# Tuning a nanobody against a PqqD family chaperone

The target is a lasso peptide biosynthesis PqqD family chaperone from Cellulosilyticum: MKKEKKLFGKEQLTLQSIVIQKKEMYLTDLDEDKVMMDLDSGNYYALNSVGASIWEAIEEAISIEAVVQKLMDEYEVEQDVCTSQVINYLQLLYNSDLIMSMN

The starting binder is a 119-residue nanobody (VHH): QVQLVESGGGLVQAGGSLRLSCAASGSLFLFYDMGWYRQAPGKQRELVATIDARRNTNYADSVKGRFTISRDNAKNTVYLQMNSLKPEDTAVYYCRHRGNGIGENYDYWGQGTQVTVSS

Modelled complex:
């Protein structure tokens, strides 16, 4: 039927979803934030420290569950909170075409 | 949209204490770097305290040892405990959100809460 679910509507990411950065993105510093530039659109996006850690973690294809575990190693946070917020954050990135899903 | 609602301001005598709260709406509070700023009449808005997502804190020299910033990720709330208040602390206190600018501005401010310290 279809090769990529995103072509037929919004795909809800799960802990089992495999994600990776969209290519052609550049990172630079602005004050205490990281700024990410989409070379195709020329758009800029600001990332705080947690956002930057997630972005680094998805440089290579990785499950969202594994991203949550990496963040749990770096931050003092409850697993339920981390899980729900990481999925929500990656969903925003996915909906903004900043990352790809290999579901 | 993120909304920031400050509370806890008021009139207090010098030497007293107040605790400000800033409730943040939204499901991404873990990703917010939060701060308190203040603006006295006729002065520029100045940094008071910040707390990042890793709970690292920073304080203006004028409040070090007297003010404590903290966050409660379960309640999506950041606090400013203000002790040993001085008349010089009189200002409107603003909560500020610094986060990820995915599809939106990454810099939000609350409406402010008045703190008045009488001598």
């Amino acid at each position: 039927m279809k090769k990529e679910k995103k072509l037929f509507g919004k795909e809800q990411l799960t802990l089992q979803s495999i994600v990776i950065q969209k290519k052609e993105m550049y990172l630079t510093d602005l004050d205490e934030d990281k700024v990410m530039m989409d070379l195709d659109s020329g758009n800029y996006y600001a990332l705080n420290s947690v956002g930057a850690s997630i972005w680094e973690a998805i440089e290579e294809a990785i499950s969202i569950e594994a991203v949550v575990q990496k963040l749990m190693d770096e931050y003092e946070v409850e697993q339920d909170v981390c899980t729900s917020q990481v999925i929500n954050y990656l969903q925003l990135l996915y909906n903004s075409d900043l990352i790809m899903s290999m579901n | 949209q993120v909304q920031l609602v400050e509370s806890g301001g008021g009139l207090v005598q010098a030497g007293g204490s107040l605790r400000l709260s800033c409730a943040a709406s939204g499901s991404l509070f873990l990703f917010y770097d939060m701060g308190w700023y203040r603006q006295a009449p006729g002065k520029q808005r100045e940094l008071v305290a910040t707390i990042d997502a890793r709970r690292n804190t920073n304080y203006a020299d004028s409040v070090k040892g007297r003010f404590t910033i903290s966050r409660d990720n379960a309640k999506n709330t950041v606090y400013l405990q203000m002790n040993s208040l001085k008349p010089e602390d009189t200002a409107v206190y603003y909560c500020r959100h610094r986060g990820n600018g995915i599809g939106e501005n990454y810099d939000y401010w609350g409406q402010g809460t008045q703190v008045t310290v009488s001598s």

Numbering runs sequentially along each chain, rather than by an antibody scheme. All structures and binding outcomes here come from computation, not measurement.

The site combines target helices carrying V50, I54, Q85, Y89 and L92, a strand at Y44–L47, and a loop at Y75–V77. The binder meets it with its three recognition loops. CDR1 sets F31 against the helices, CDR2 reaches the target loop, and CDR3 pairs the G101 backbone with target A46 while I102 covers a hydrophobic patch.

Each mutant is built on and compared with the current lead, initially the starting binder.

## R54K+Y106G+D107Y

The R54K+Y106G+D107Y mutant's predicted affinity increases greatly. In CDR2, R54 hydrogen-bonds to target S53 and Y75 and lies against the Y75 ring. Lysine keeps the ring contact and positive charge but gives up those bonds.

CDR3 positions 106 and 107 have no steady target contact before or after, so the contacts do not explain the gain. An effect on loop shape is possible. All three changes are carried forward.

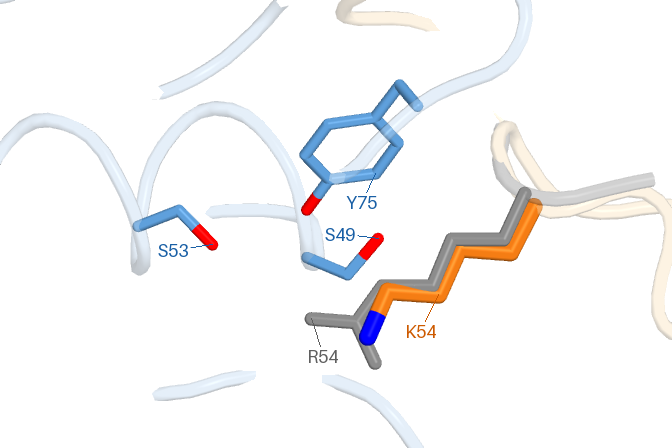
R54K beside target S49, S53 and Y75, with the old side chain gray, the new one orange and target residues blue. Each close-up shows one of several predicted models, with close polar atoms joined by dashes; the text counts only contacts that most of the models share.

## Y32I+R55E+R98I

This mutant is predicted to engage the target far less strongly than the current lead. Binder Y32 only grazes target N48, whereas R55 forms a salt bridge with target E76, and R98 with target E32 and D33. The mutant has no reliable docking position. Removing positive charges that face acidic residues is a plausible cause, but no change is isolated. The lead stays.

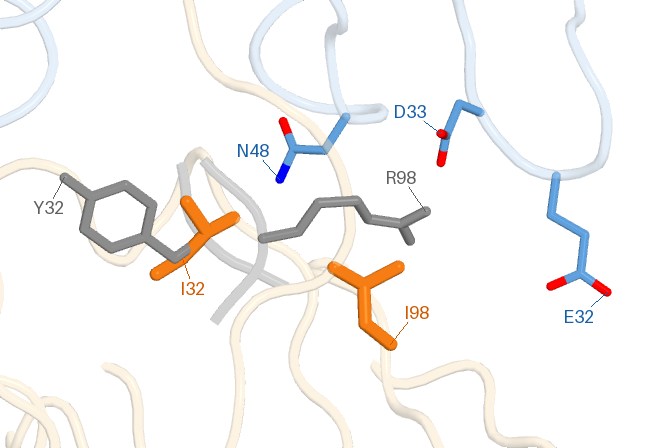
R98I and Y32I with target E32, D33 and N48.

## Y32L

For Y32L, predicted affinity is sharply down. The CDR1 tyrosine's faint contact with target N48 hardly explains why the leucine mutant cannot be placed with confidence. The ring may support the loop's own shape, which would also fit the preceding mutant containing Y32I. Tyrosine is kept.

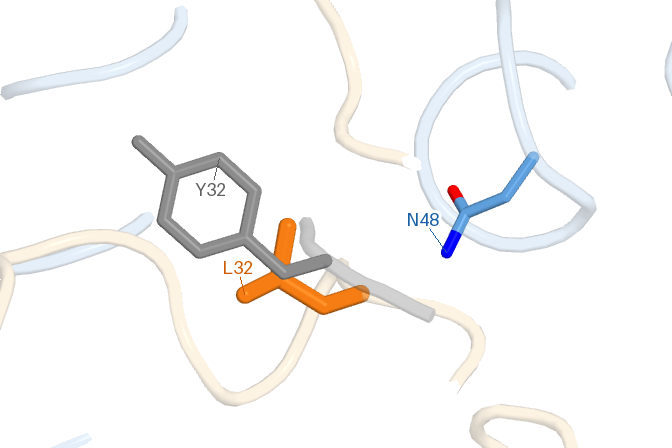
Y32L beside target N48.

## L30F

The L30F mutant's modelled affinity decreases greatly. In CDR1, L30 rests against target V77 and Q85, and its backbone hydrogen-bonds to target N48 and Q85. Phenylalanine retains only the V77 contact and the Q85 bond.

Neighbouring binder residues S27, L28 and F29 also lose contacts, although binder D33 gains hydrogen bonds to target S49. The larger ring probably unseats CDR1, and leucine stays.

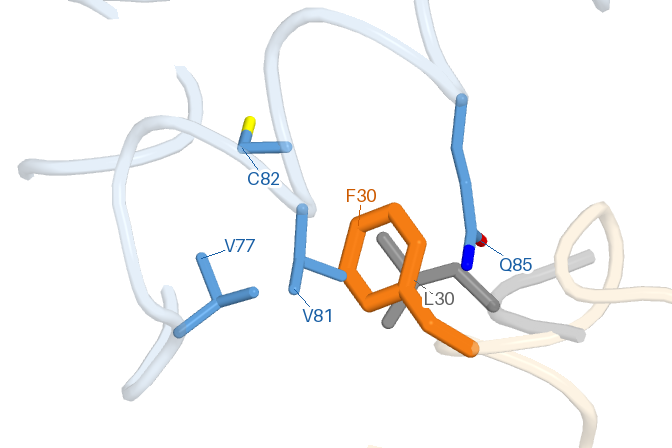
L30F among target V77, V81, C82 and Q85.

## K54L

The K54L mutant is expected to bind much more weakly than the current lead. Binder K54 lies against target Y75; with leucine, no dependable complex emerges. Hydrophobicity alone seems insufficient here. A long, positive side chain may better suit a tyrosine next to the target's acidic E74, and the lead keeps its lysine.

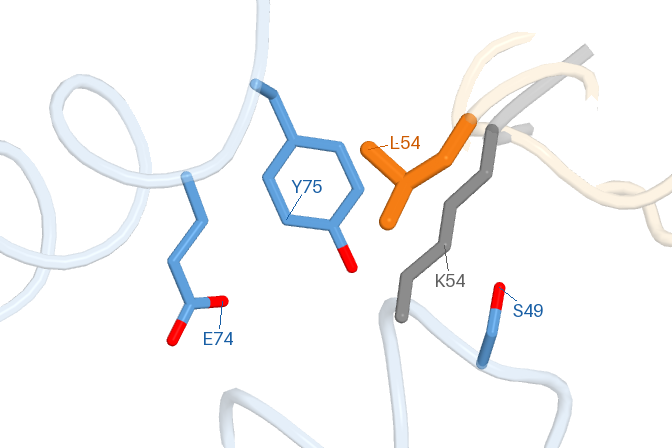
K54L with target S49, E74 and Y75.

## K54R+R55G+N100P

With K54R+R55G+N100P, predicted affinity is down. Binder R54 adds hydrogen bonds to target S49 and S53 and a salt bridge to target E74. In CDR3, P100 replaces a backbone hydrogen bond to target Y89 with packing there and a backbone bond to target N48.

Binder G55, however, loses arginine's salt bridge and hydrogen bond to target E76. That loss may outweigh the gains, although the effects cannot be separated. None of the changes is kept.

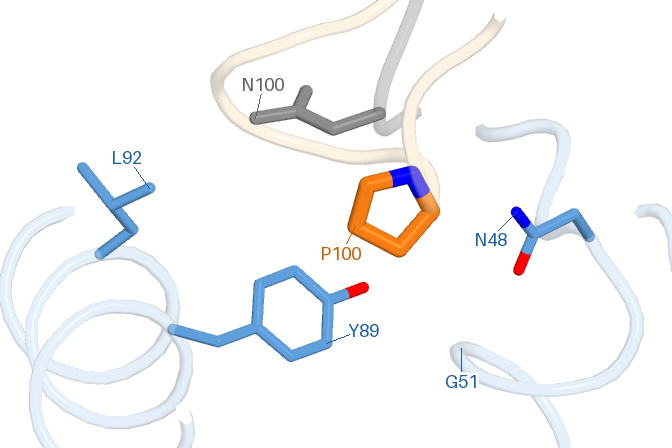
N100P with target N48, G51, Y89 and L92.

## L28I+K54D+Y107D

This mutant's computed affinity falls steeply. In the lead, binder L28 touches target N88 and Y89, K54 touches target Y75, and Y107 has no steady partner. The mutant's placement is uncertain. Aspartate at 54 could repel target E74, consistent with a preference for positive charge, but the other changes may contribute. All are dropped.

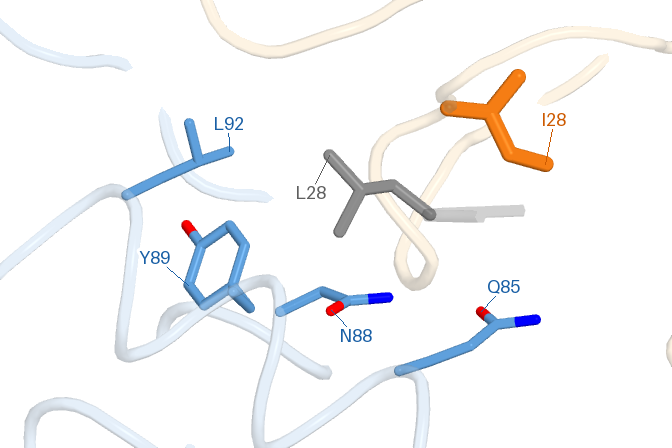
L28I, overlaid on the earlier design's pose, with target Q85, N88, Y89 and L92.

## I102M

The I102M mutant is predicted to hold the target far less tightly than the current lead. In CDR3, I102 nestles among target Y45, Y89, L92 and L93. Methionine is also hydrophobic, yet yields no convincing binding arrangement. This patch probably prefers a compact, branched side chain to a longer, flexible one. Isoleucine stays.

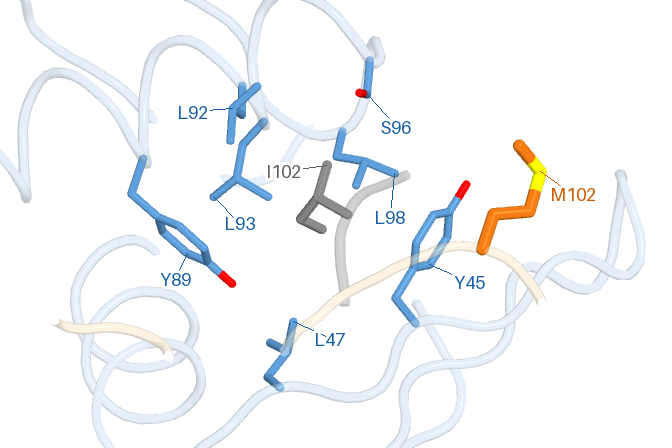
I102M, overlaid on the earlier design's pose, with target residues including Y45, Y89, L92 and L93.

## M34F

For M34F, predicted affinity is sharply up. Neither side chain at this CDR1 position makes steady contact with the target, but binder N105 in CDR3 gains a hydrogen bond to the backbone of target Y44. Phenylalanine may fill space within the nanobody and so adjust its loops indirectly. M34F joins the current lead.

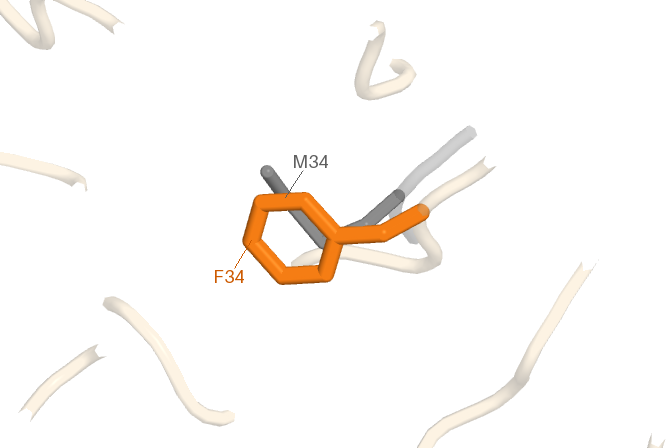
M34F, with no target residue close enough to be drawn.

## L30I

The L30I mutant's predicted affinity decreases greatly. Binder L30 fits against target V77 and Q85, while its isomer leaves the complex poorly defined. Isoleucine branches closer to the backbone and may disturb the hydrogen bonds to target N48 and Q85. Together with L30F, this suggests a need for leucine's particular shape, which the lead retains.

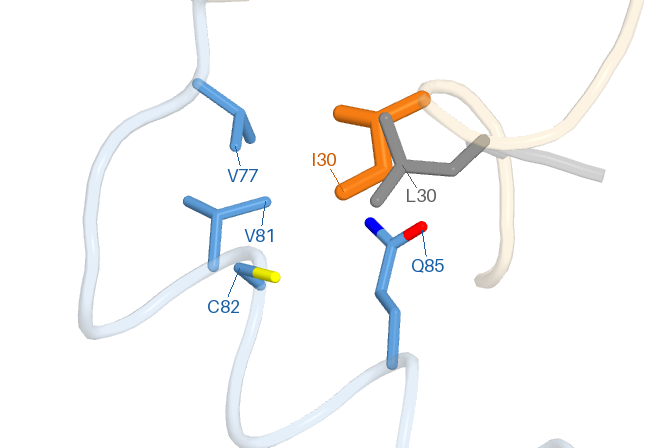
L30I among target V77, V81, C82 and Q85.

## L30I+F31V+G101P

This mutant is modelled as binding far less strongly than the current lead. It cannot be docked reliably, as with L30I alone, so the cost of the other changes is unknown. Valine would cover less of target V50, G51, I54, Q85 and Y89 than binder F31 does. Proline restricts the backbone and lacks an amide hydrogen, which could upset G101's pairing with target A46. The lead is unchanged.

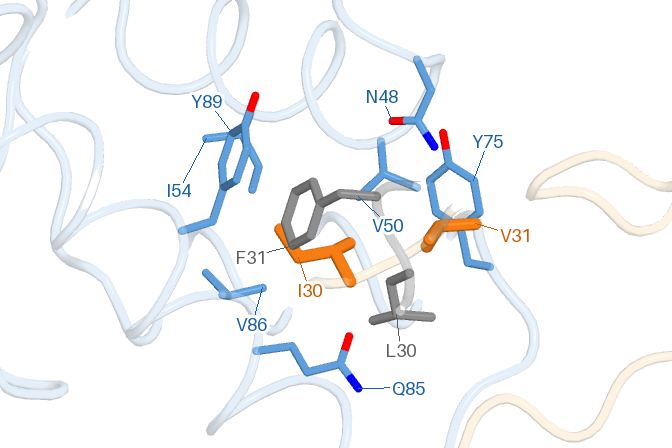
L30I and F31V, overlaid on the earlier design's pose, with target residues including N48, V50, I54, Q85 and Y89.

## L28F+A53P+G101S

With L28F+A53P+G101S, computed affinity is far down. In the lead, L28 meets target N88 and Y89, A53 in CDR2 meets target Y75, and G101 bonds to target A46. The mutant offers no trustworthy structure for comparison. Adding proline and replacing glycine both narrow backbone options and could distort the loops, but no single cause is established. None is adopted.

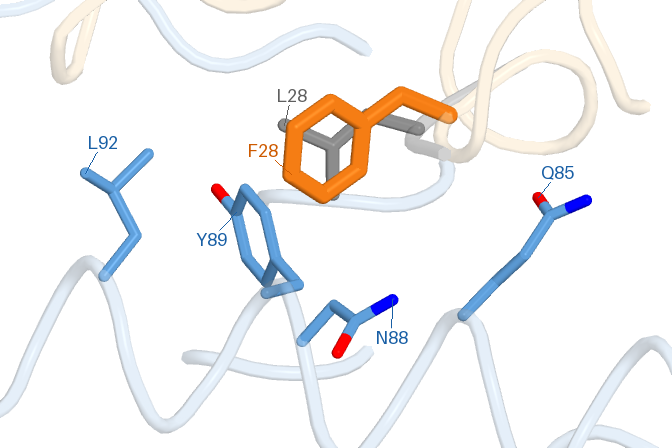
L28F with target Q85, N88, Y89 and L92.

## K54R+G106Y+Y107D

This mutant's predicted affinity drops greatly. It reverses the first set of changes while keeping F34. Binder R54 hydrogen-bonds to target S53 and Y75 and forms a salt bridge with target E74, while positions 106 and 107 still lack steady contacts.

Meanwhile, CDR1 loses L28's contact with target N88, L30's bond to target N48 and F31's contact with target G51. Extra polar contacts in CDR2 apparently cannot compensate for a looser CDR1. The lead keeps K54, G106 and Y107.

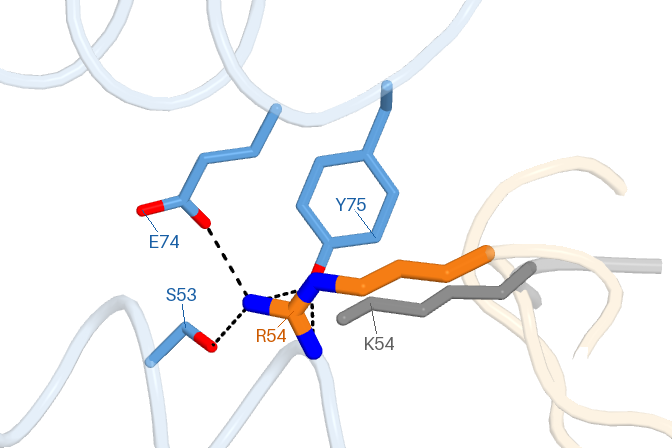
K54R with target S53, E74 and Y75.

## N100D

The N100D mutant is expected to engage the target less strongly than the current lead. In CDR3, N100 makes a backbone hydrogen bond to target Y89, whereas aspartate only brushes target A46, L47 and Y89. Binder N105 also loses its bond to target Y44. The side chains are similar in size, so negative charge beside a largely nonpolar surface is the likely problem. Asparagine stays.

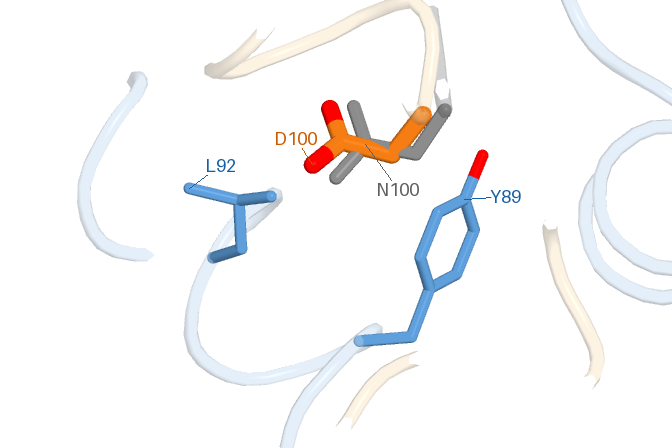
N100D beside target Y89 and L92.

## S27D+L30K+G101M

For S27D+L30K+G101M, predicted affinity is steeply down. The binder shifts on the target: position 27 loses its hydrogen bond to target N88, and K30 trades leucine's contacts for a salt bridge with target E78.

Binder M101 leaves target A46 for the hydrophobic surface formerly held by F31, which now meets target V77 and V81. These new contacts seem a poor substitute for the original CDR1 fit. The changes are discarded.

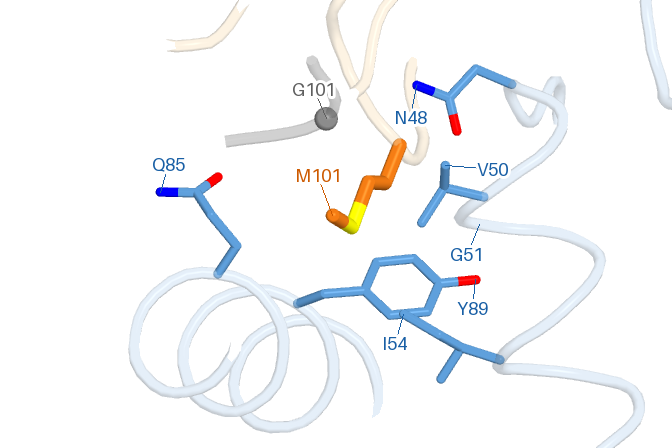
G101M, with the old binder overlaid on the new pose, among target N48, V50, G51, I54, Q85 and Y89.

## S27R+L28F+D33Y

This mutant's modelled affinity decreases greatly. Binder R27 still hydrogen-bonds to target N88, and F28 still lies against target N88 and Y89. Replacing binder D33 removes a close like-charge pairing with target D33, but exchanges a hydrogen bond to target N48 for contact with target E32. Binder N105 loses its bond to target Y44.

The bulkier CDR1 may fit less well, although the contacts only partly explain so large a loss. The lead stands.

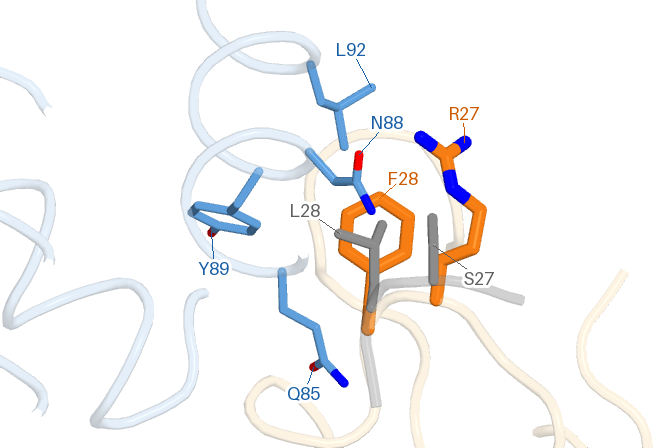
L28F and S27R with target Q85, N88, Y89 and L92.

## What this target wants from a binder

The best design is M34F+R54K+Y106G+D107Y, with a confidently modelled interface and far stronger predicted binding than the start.

Its sequence is: QVQLVESGGGLVQAGGSLRLSCAASGSLFLFYDFGWYRQAPGKQRELVATIDAKRNTNYADSVKGRFTISRDNAKNTVYLQMNSLKPEDTAVYYCRHRGNGIGENGYYWGQGTQVTVSS

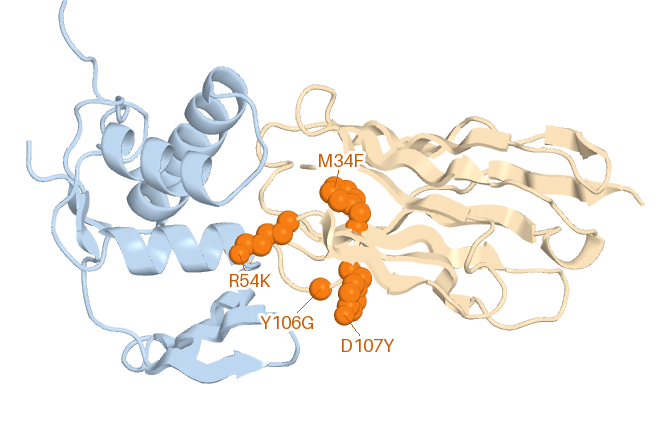
The whole final complex, with the target pale blue, the binder pale orange and side chains that differ from the start as orange spheres.

The predictions favor closely fitted hydrophobic side chains: binder L30 against target V77 and Q85, and I102 against target Y45, Y89, L92 and L93. Binder L28, the F31 ring and the G101 backbone complete this core, although they are changed only in combinations.

Around the core, they favor positive binder residues, with K54 at target Y75, R55 at target E76 and R98 at target D33, plus neutral N100. Of those positive positions, only 54 is tested alone. Behind the interface, they favor aromatic Y32 and F34 in the binder, and G106 and Y107 as a set with K54.

They argue against reshaping binder positions 30 or 102, even conservatively, removing the ring at 32 or the positive charge at 54, and making 100 acidic. New salt bridges offer no predicted advantage in the mutants that also lose established loop contacts.